# Reading a minibinder's interface with acylphosphatase

The starting design is a 68-residue minibinder that lays its second strand alongside a strand of Drosophila acylphosphatase. Every structure and binding outcome here is predicted from modeled complexes rather than measured.

Target sequence: MGIPDIRLLVTLDFEVYGHVQGLNLTKDTRDRCTKAGITGWVKNSKQGTIVGKMQGPKEEVDKMITWLSTEGSPGCQIDRCEVRNQGNLSRLDYKDFAIRF

Starting binder sequence: MSEEELKKYPLIVIRKKNGTLIYFDHKTAAPYVREGLENGDEIFFYDANMNLVMRLRRADEEEEEENQ

Structure prediction before any mutation:
């Protein structure tokens, strides 16, 4: 029996404010999260924001939140990214990263 | 802190008292930094490599914290 992999997995909810819809941000978020081993979901909200949940290695989640907060997809004008319900996980709750509607 | 000074910190994070973190590019952060300092929030300033380079909180003028 080997020693369990000691990775810090985190979970958080996020909401990105700005001019952020209609610019492929949800697709780019999914693609980047998938490559980074982050699971969860993202969608356009009725309030004009992008909202979702990320779960994965802390370093990769931090990089994703930074990108969402400062850059986003081409054409996005990011005002801010709010993060709530951050915490640690022993296992991921999702098998992939999906766009929800 | 002025908008000019904020250009040195590509990422700024405000931690609200209820635990919410609010992440900003330096371009949009200035009014939120001013409001956060007024409200006693904690403000974290990061460089381009995600290293914490500065932390600000309003110097407490509240009697309870200054009486230690």
């Amino acid at each position: 029996m080997g020693i369990p992999d000691i990775r810090l997995l985190v979970t958080l909810d996020f909401e990105v404010y700005g001019h952020v819809q209609g610019l492929n941000l949800t697709k780019d978020t999914r693609d980047r999260c998938t490559k980074a081993g982050i699971t969860g979901w993202v969608k356009n909200s009725k309030q004009g924001t992008i909202v979702g949940k990320m779960q994965g290695p802390k370093e990769e989640v931090d990089k994703m939140i930074t990108w969402l907060s400062t850059e986003g997809s081409p054409g996005c004008q990011i005002d801010r990214c709010e993060v709530r319900n951050q915490g640690n996980l022993s296992r991921l709750d999702y098998k992939d990263f999906a766009i929800r509607f | 802190m002025s908008e000019e000074e904020l250009k040195k910190y590509p990422l700024i994070v405000i931690r609200k008292k209820n635990g919410t973190l609010i992440y900003f590019d330096h371009k949009t952060a200035a009014p939120y930094v001013r409001e956060g300092l007024e409200n006693g929030d904690e403000i974290f300033f990061y460089d381009a490599n995600m290293n914490l380079v500065m932390r600000l909180r309003r110097a407490d003028e509240e009697e309870e914290e200054e009486n230690q």

Binder Leu21 and Tyr23 form backbone hydrogen bonds with target Val83 and Cys81, respectively. The binder's side chains meet the target's strand from Asp79 to Arg84, its loop residue Gln86, and a helix carrying Ile65, Thr66 and Thr70. Each mutant is made from, and compared with, the current lead, which is initially the starting design.

## Alanine in place of Leu21

Binder Leu21 pairs with target Val83 and rests against Gln86. Does alanine make a better or a worse predicted binder?

Result: A worse one, with no reliably modeled binding position. Losing the Gln86 contact may matter in this particular design, but the cause is uncertain.

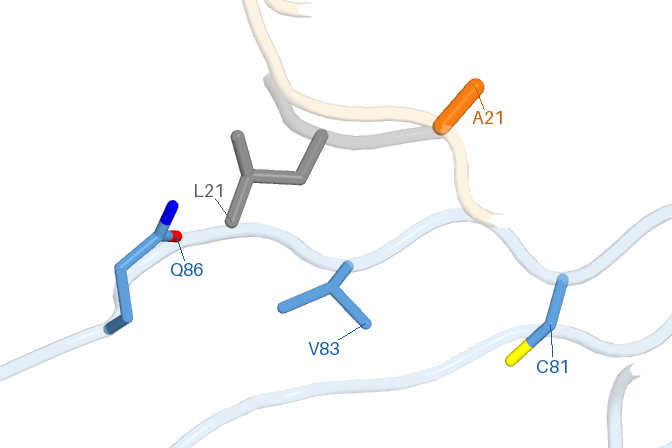
Alanine (orange) in place of binder Leu21 (gray), overlaid on the earlier design's pose, with target Cys81, Val83 and Gln86 (blue). Here and below, any dashes link polar atoms that lie close in one sampled model; only those that persist from model to model count as bonds in the text.

## Tyrosine in place of Asp25

Binder Asp25 sits in a loop against target Thr70. What does tyrosine do to predicted affinity?

Result: It lowers it, and the binder's placement becomes uncertain. A large ring may be hard to fit beside the target helix.

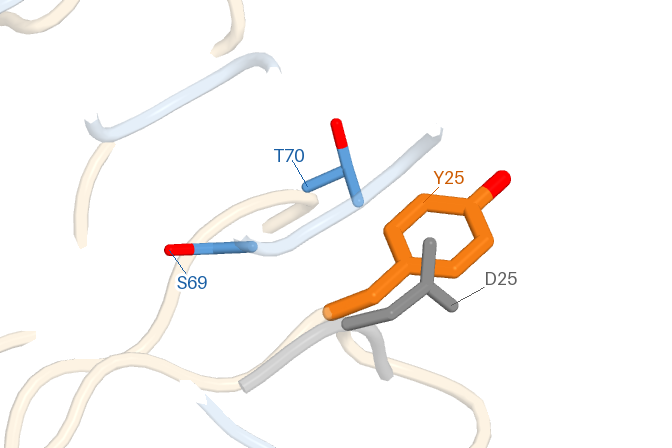
Tyrosine in place of Asp25, with target Ser69 and Thr70.

## Isoleucine in place of Glu42

Binder Glu42, on the third strand, has no consistent target contact. Does isoleucine sacrifice binding strength?

Result: No, predicted strength is preserved. Isoleucine also stays clear of the target, which probably explains the tolerance. The mutation is not kept.

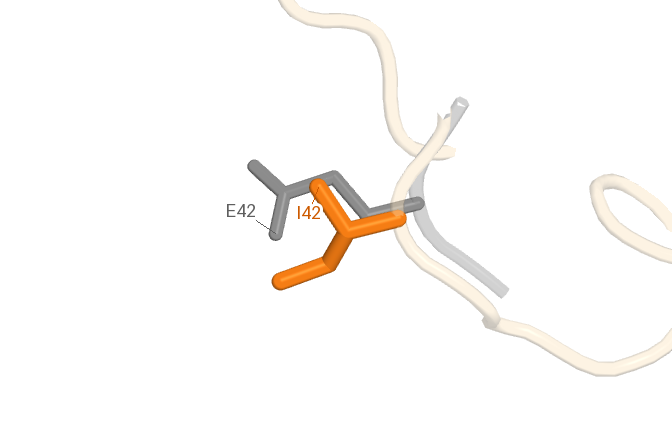
Isoleucine in place of Glu42, with no target residue near enough to show.

## Glutamine in place of Ile22

Binder Ile22 lies against target Arg80 and Glu82. In which direction does glutamine shift predicted affinity?

Result: Sharply upward, and this mutant becomes the current lead. Gln22 touches Glu82 and hydrogen-bonds to it. Binder Thr20 also gains contact with Glu82, and Tyr23 with target Cys81. A neutral amide probably suits this charged patch better than a hydrocarbon, which cannot form hydrogen bonds.

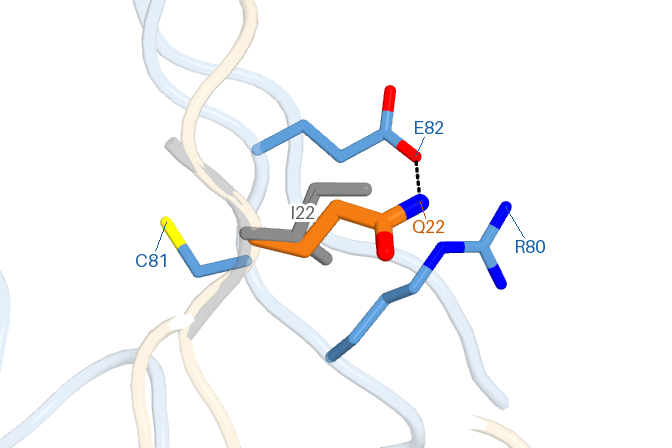
Glutamine in place of Ile22, with target Arg80, Cys81 and Glu82.

## Tryptophan in place of Tyr23

Binder Tyr23 nestles against target Ile65, Cys81 and Val83, and pairs with the Cys81 backbone. Is tryptophan a neutral change for binding?

Result: No, it is predicted to be highly detrimental, and no dependable binding arrangement emerges. The double ring is probably too large for this hydrophobic patch between helix and strand.

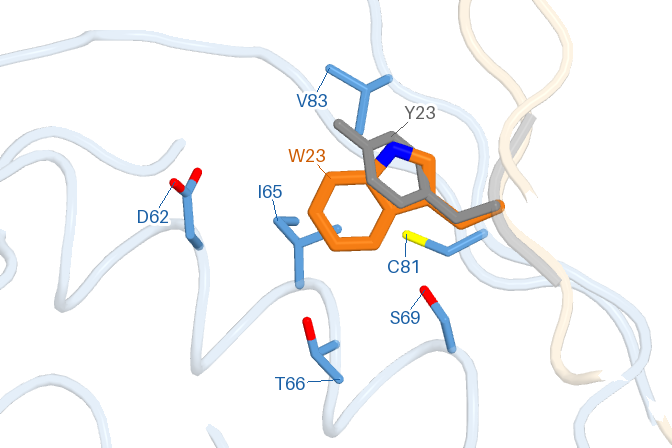
Tryptophan in place of Tyr23, overlaid on the earlier pose, with target residues including Ile65, Cys81 and Val83.

## Asparagine in place of Phe24

Binder Phe24 leans on target Arg80. Is the asparagine mutant expected to bind less well than the current lead?

Result: Yes, far less well, and its position on the target is unresolved. An aromatic ring offers arginine a broad face to lie against, which a small amide probably cannot replace.

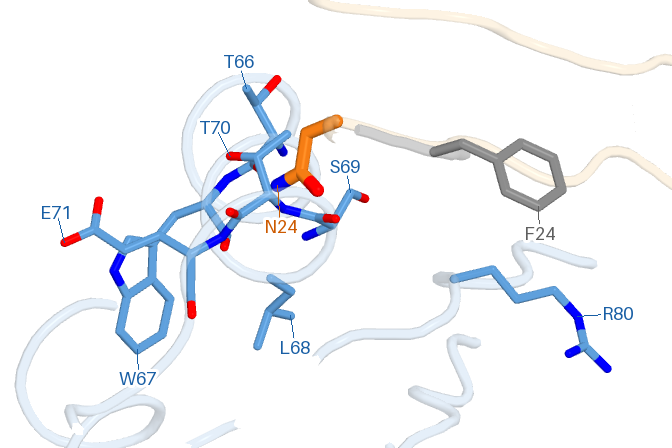
Asparagine in place of Phe24, overlaid on the earlier pose, with target Thr66 through Glu71 and Arg80.

## Glutamate in place of Thr20

Binder Thr20 touches target Glu82 and Arg84, here also hydrogen-bonding to the arginine. Does glutamate make a better or a worse predicted binder?

Result: A much worse one, without a trustworthy modeled placement. Although glutamate could pair with Arg84, repulsion from Glu82 may outweigh that attraction.

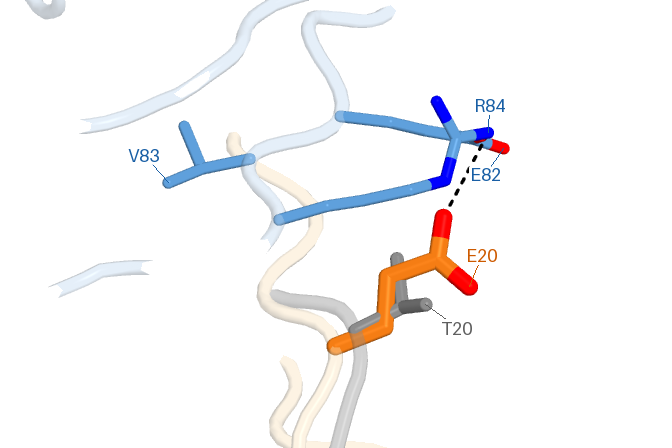
Glutamate in place of Thr20, with target Glu82, Val83 and Arg84.

## Serine in place of Asp25

Binder Asp25 still rests against target Thr70. What does serine do to predicted affinity?

Result: It raises it, so Ser25 joins Gln22 in the current lead. Serine touches the same threonine, so the contacts alone do not explain the gain. A smaller, uncharged side chain may sit more comfortably against the helix.

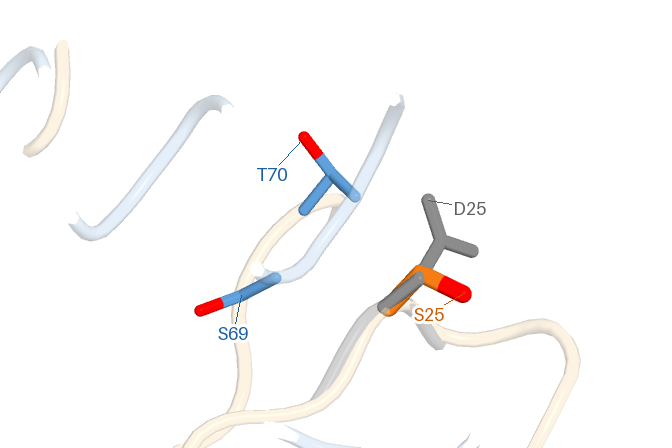
Serine in place of Asp25, with target Ser69 and Thr70.

## Aspartate in place of Asn18

Binder Asn18 lies in a loop with no lasting hold on the target. Does aspartate sacrifice binding strength?

Result: No, computed strength holds. Aspartate finds no steady partner either, so its charge is probably too remote to matter. The lead retains Asn18.

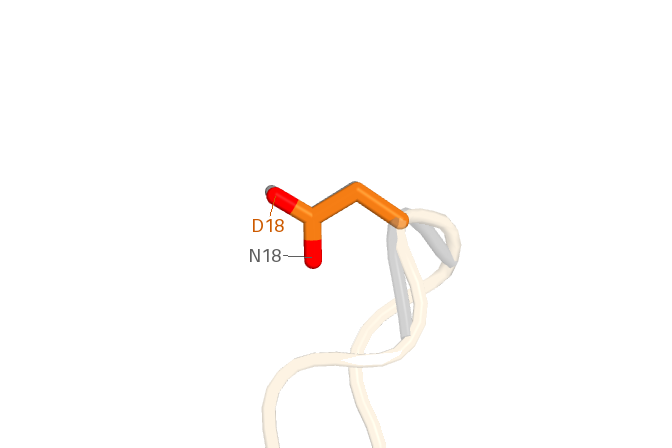
Aspartate in place of Asn18, with no target residue close enough to draw.

## Alanine in place of Leu21, alongside Gln22 and Ser25

In the current lead, binder Leu21 still pairs with target Val83 and touches Gln86. In which direction does alanine now shift predicted affinity?

Result: Neither; it is about unchanged, and leucine stays. Ala21 keeps the backbone bond but loses the Gln86 contact. The same mutation weakened the starting design's predicted binding, so the improved interface may depend less on this side chain.

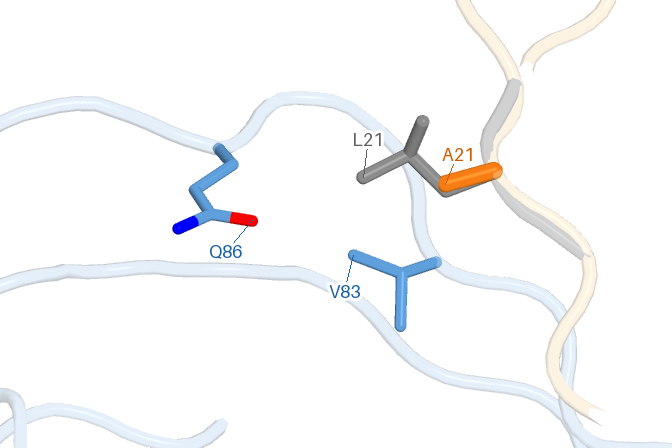
Alanine in place of Leu21, with target Val83 and Gln86.

## Phenylalanine in place of Tyr23

Binder Tyr23 covers target Ile65, Cys81 and Val83. Is phenylalanine, which lacks its hydroxyl, a neutral change for binding?

Result: Yes, it is predicted to be neutral. Phe23 keeps those contacts and the backbone pairing with Cys81, suggesting that the ring matters more than the hydroxyl. The lead keeps tyrosine.

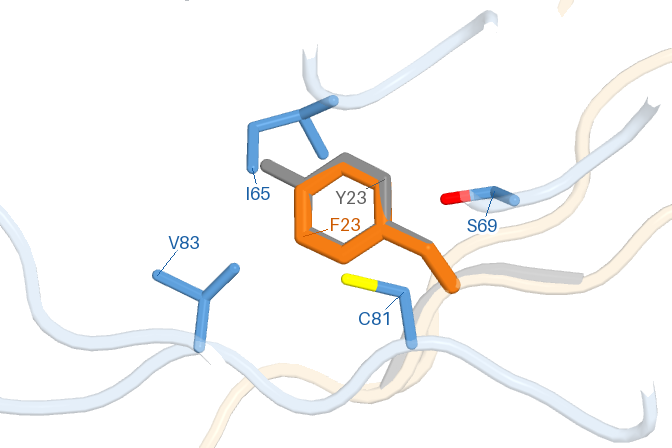
Phenylalanine in place of Tyr23, with target Ile65, Ser69, Cys81 and Val83.

## Serine in place of Asn67

Binder Asn67, near the end of the chain, makes no regular target contact. Is the serine mutant expected to bind less well than the current lead?

Result: No, about as well. Serine likewise stays off the target, so little is probably at stake here. The mutation is not carried forward.

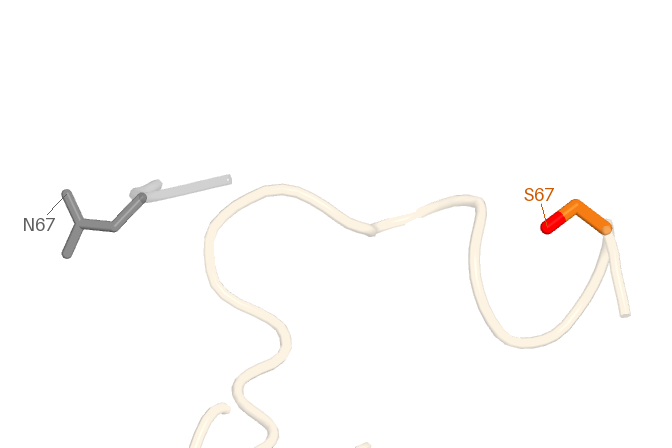
Serine in place of Asn67, with the old binder overlaid on the new pose and no target residue in range.

## Tyrosine in place of Leu21

Binder Leu21 meets target Val83 with its backbone and Gln86 with its side chain. Does tyrosine make a better or a worse predicted binder?

Result: Neither; it stays comparable, and the lead is unchanged. Tyr21 preserves the backbone bond but has no steady contact with Gln86, so the added bulk appears to contribute little.

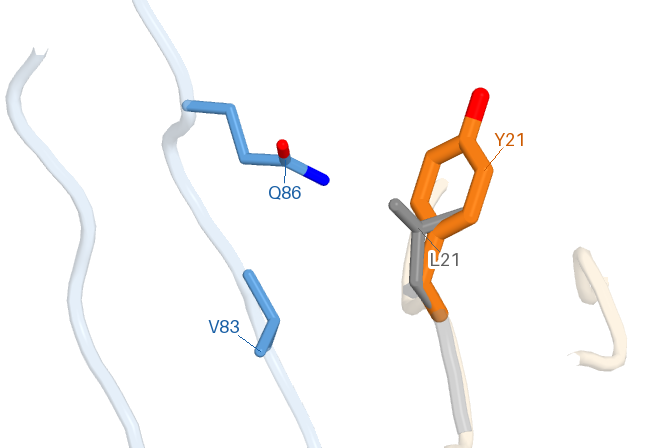
Tyrosine in place of Leu21, with target Val83 and Gln86.

## Valine in place of Leu21

Binder Leu21 reaches target Gln86 while pairing with Val83. What does the shorter, strand-favoring valine do to predicted affinity?

Result: It leaves it about unchanged, and is not adopted. Like alanine and tyrosine, valine retains only the backbone bond. In the current lead, that pairing seems to be this position's main contribution.

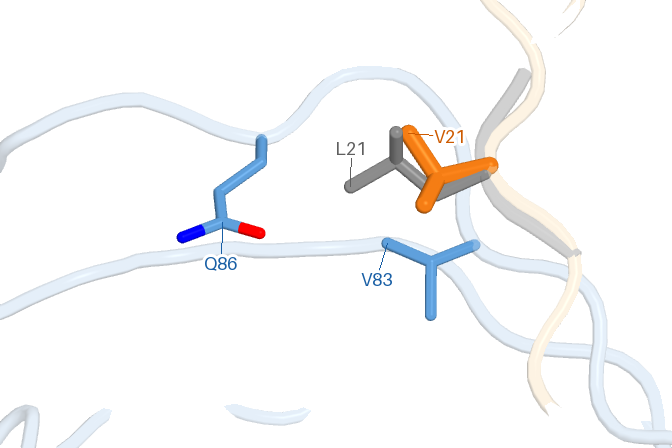
Valine in place of Leu21, with target Val83 and Gln86.

## Tryptophan in place of Thr20

Binder Thr20 sits against target Glu82 and Arg84. Does tryptophan sacrifice binding strength?

Result: No, modeled strength is preserved, and threonine stays in the lead. Trp20 rests on Arg84 but loses Glu82, while the backbone of binder Gly19 gains a hydrogen bond to target Gln86. Since this bulky residue is tolerated, glutamate's problem was more likely charge than size.

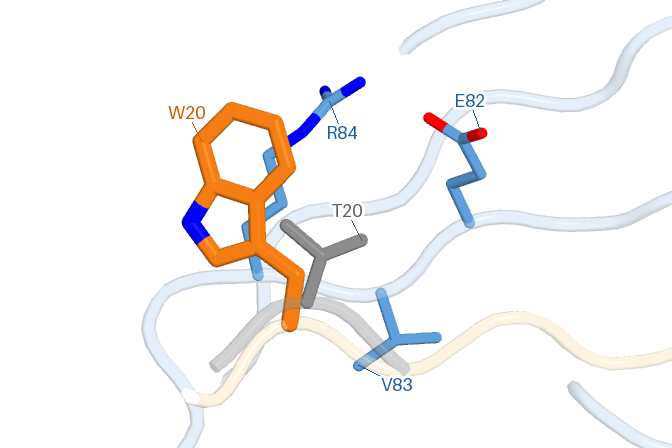
Tryptophan in place of Thr20, with target Glu82, Val83 and Arg84.

## Histidine in place of Tyr23

Binder Tyr23 pairs with target Cys81 and lays its ring against Ile65, Cys81 and Val83. In which direction does histidine shift predicted affinity?

Result: Neither; it remains similar, so tyrosine is retained. His23 keeps these contacts and adds a side-chain hydrogen bond to the Cys81 backbone, while binder Leu21 loses touch with target Gln86. The site appears to accept single aromatic rings, even a polar one.

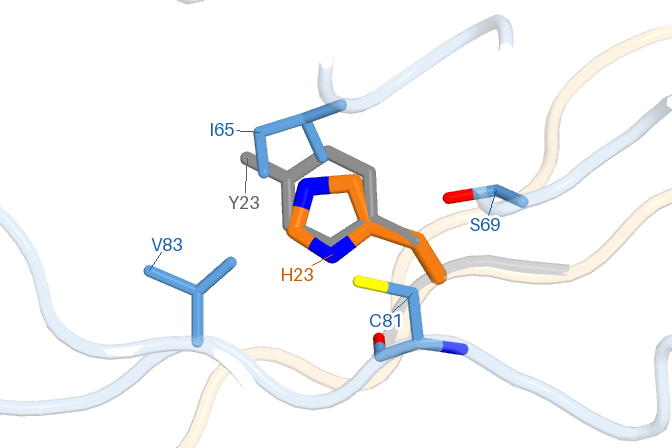
Histidine in place of Tyr23, with target Ile65, Ser69, Cys81 and Val83.

## Tyrosine in place of Phe24

Binder Phe24 lies against target Arg80. Is tyrosine, which adds only a hydroxyl, a neutral change for binding?

Result: No, it is predicted to be detrimental. Tyr24 still touches Arg80, and binder Gln22 now does too. However, binder Thr28 no longer rests against target Asp79, and binder Tyr32 loses both its hydrogen bond and its packing with that aspartate. The hydroxyl may push these neighbors out of position.

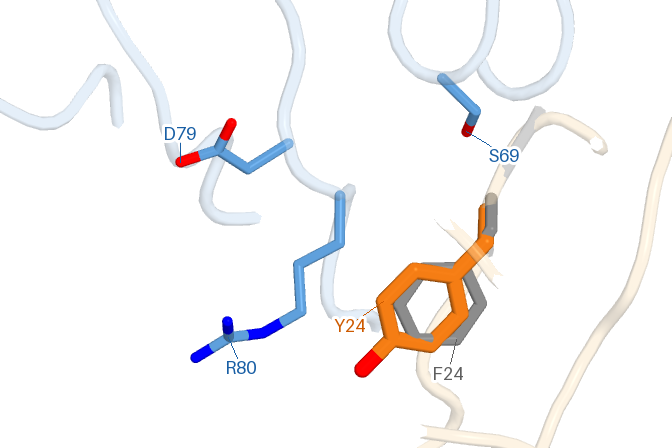
Tyrosine in place of Phe24, with target Ser69, Asp79 and Arg80.

## Lysine in place of Gln22

Binder Gln22 touches and hydrogen-bonds to target Glu82. Is the lysine mutant expected to bind less well than the current lead?

Result: Yes, less well. Lys22 lies against Glu82 and forms a salt bridge with it, but also brings its positive charge close to target Arg80. Binder Thr20 loses its Glu82 contact. Together, the repulsion and lost contact probably cost more than the salt bridge returns.

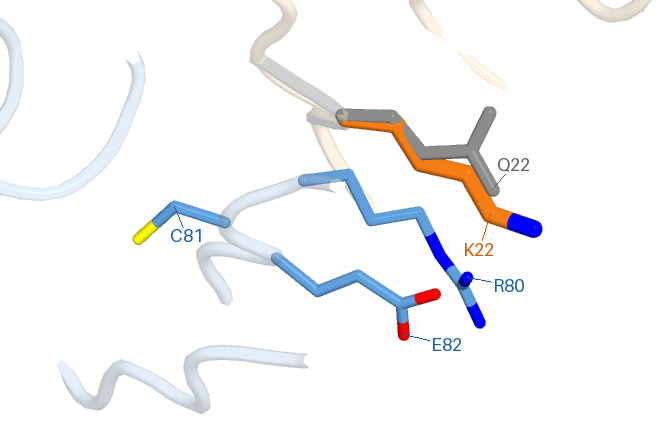
Lysine in place of Gln22, with target Arg80, Cys81 and Glu82.

## Asparagine in place of Ser25

Binder Ser25 touches target Thr70. Does asparagine make a better or a worse predicted binder?

Result: A worse one. Asn25 still touches Thr70, so the contacts give no clear explanation. Asparagine is uncharged and close to aspartate in size, which suggests that serine's advantage owes something to being small.

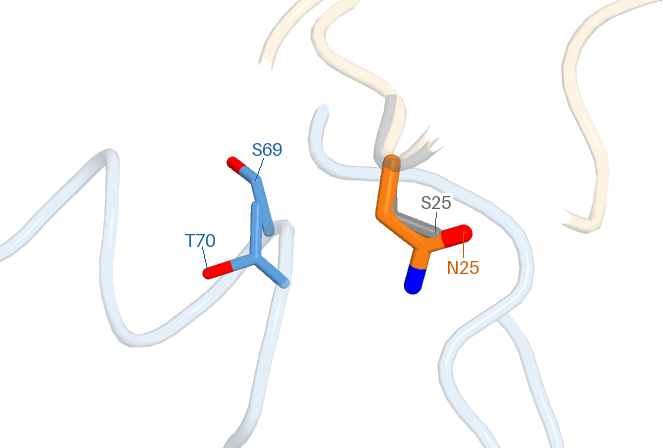
Asparagine in place of Ser25, with target Ser69 and Thr70.

## The final design

The best design overall carries glutamine in place of Ile22 and serine in place of Asp25. It is predicted to bind far better than the starting design, and its interface is modeled with confidence.

Final binder sequence: MSEEELKKYPLIVIRKKNGTLQYFSHKTAAPYVREGLENGDEIFFYDANMNLVMRLRRADEEEEEENQ

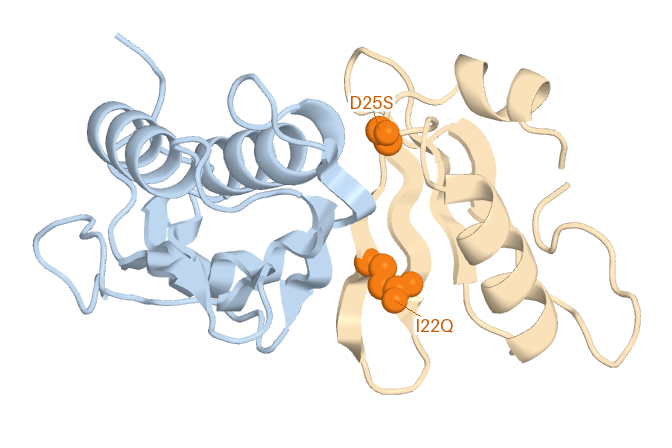
The final complex, with the target pale blue, the binder pale orange and the side chains that differ from the start as orange spheres.

## What this target wants from a binder

The predictions favor a binder strand that pairs with the backbone of target Cys81 and Val83 through binder positions 23 and 21. Position 23 suits a single aromatic ring against target Ile65, Cys81 and Val83: tyrosine, phenylalanine or histidine, but not tryptophan. Position 21 accepts varied side chains once Gln22 and Ser25 are present.

Along the target's charged strand, the models prefer uncharged partners. They favor glutamine at binder position 22, hydrogen-bonding to Glu82, over isoleucine or lysine. They favor phenylalanine at 24, against Arg80, over tyrosine and especially asparagine. Position 20 takes threonine or tryptophan beside Arg84, but disfavors glutamate. Where opposite charges sit side by side on the target, a charge that attracts one risks repelling the other.

Against target Thr70, the predictions favor a small serine at binder position 25 over aspartate, asparagine or tyrosine. The final model also has binder Thr28 and Tyr32 hydrogen-bonded to target Asp79, Tyr32 bonded to Arg80, and Met50 resting on Thr66. These binder residues are not mutated here, so their side-chain preferences remain open. The mutations at binder positions 18, 42 and 67, away from the interface, make little predicted difference.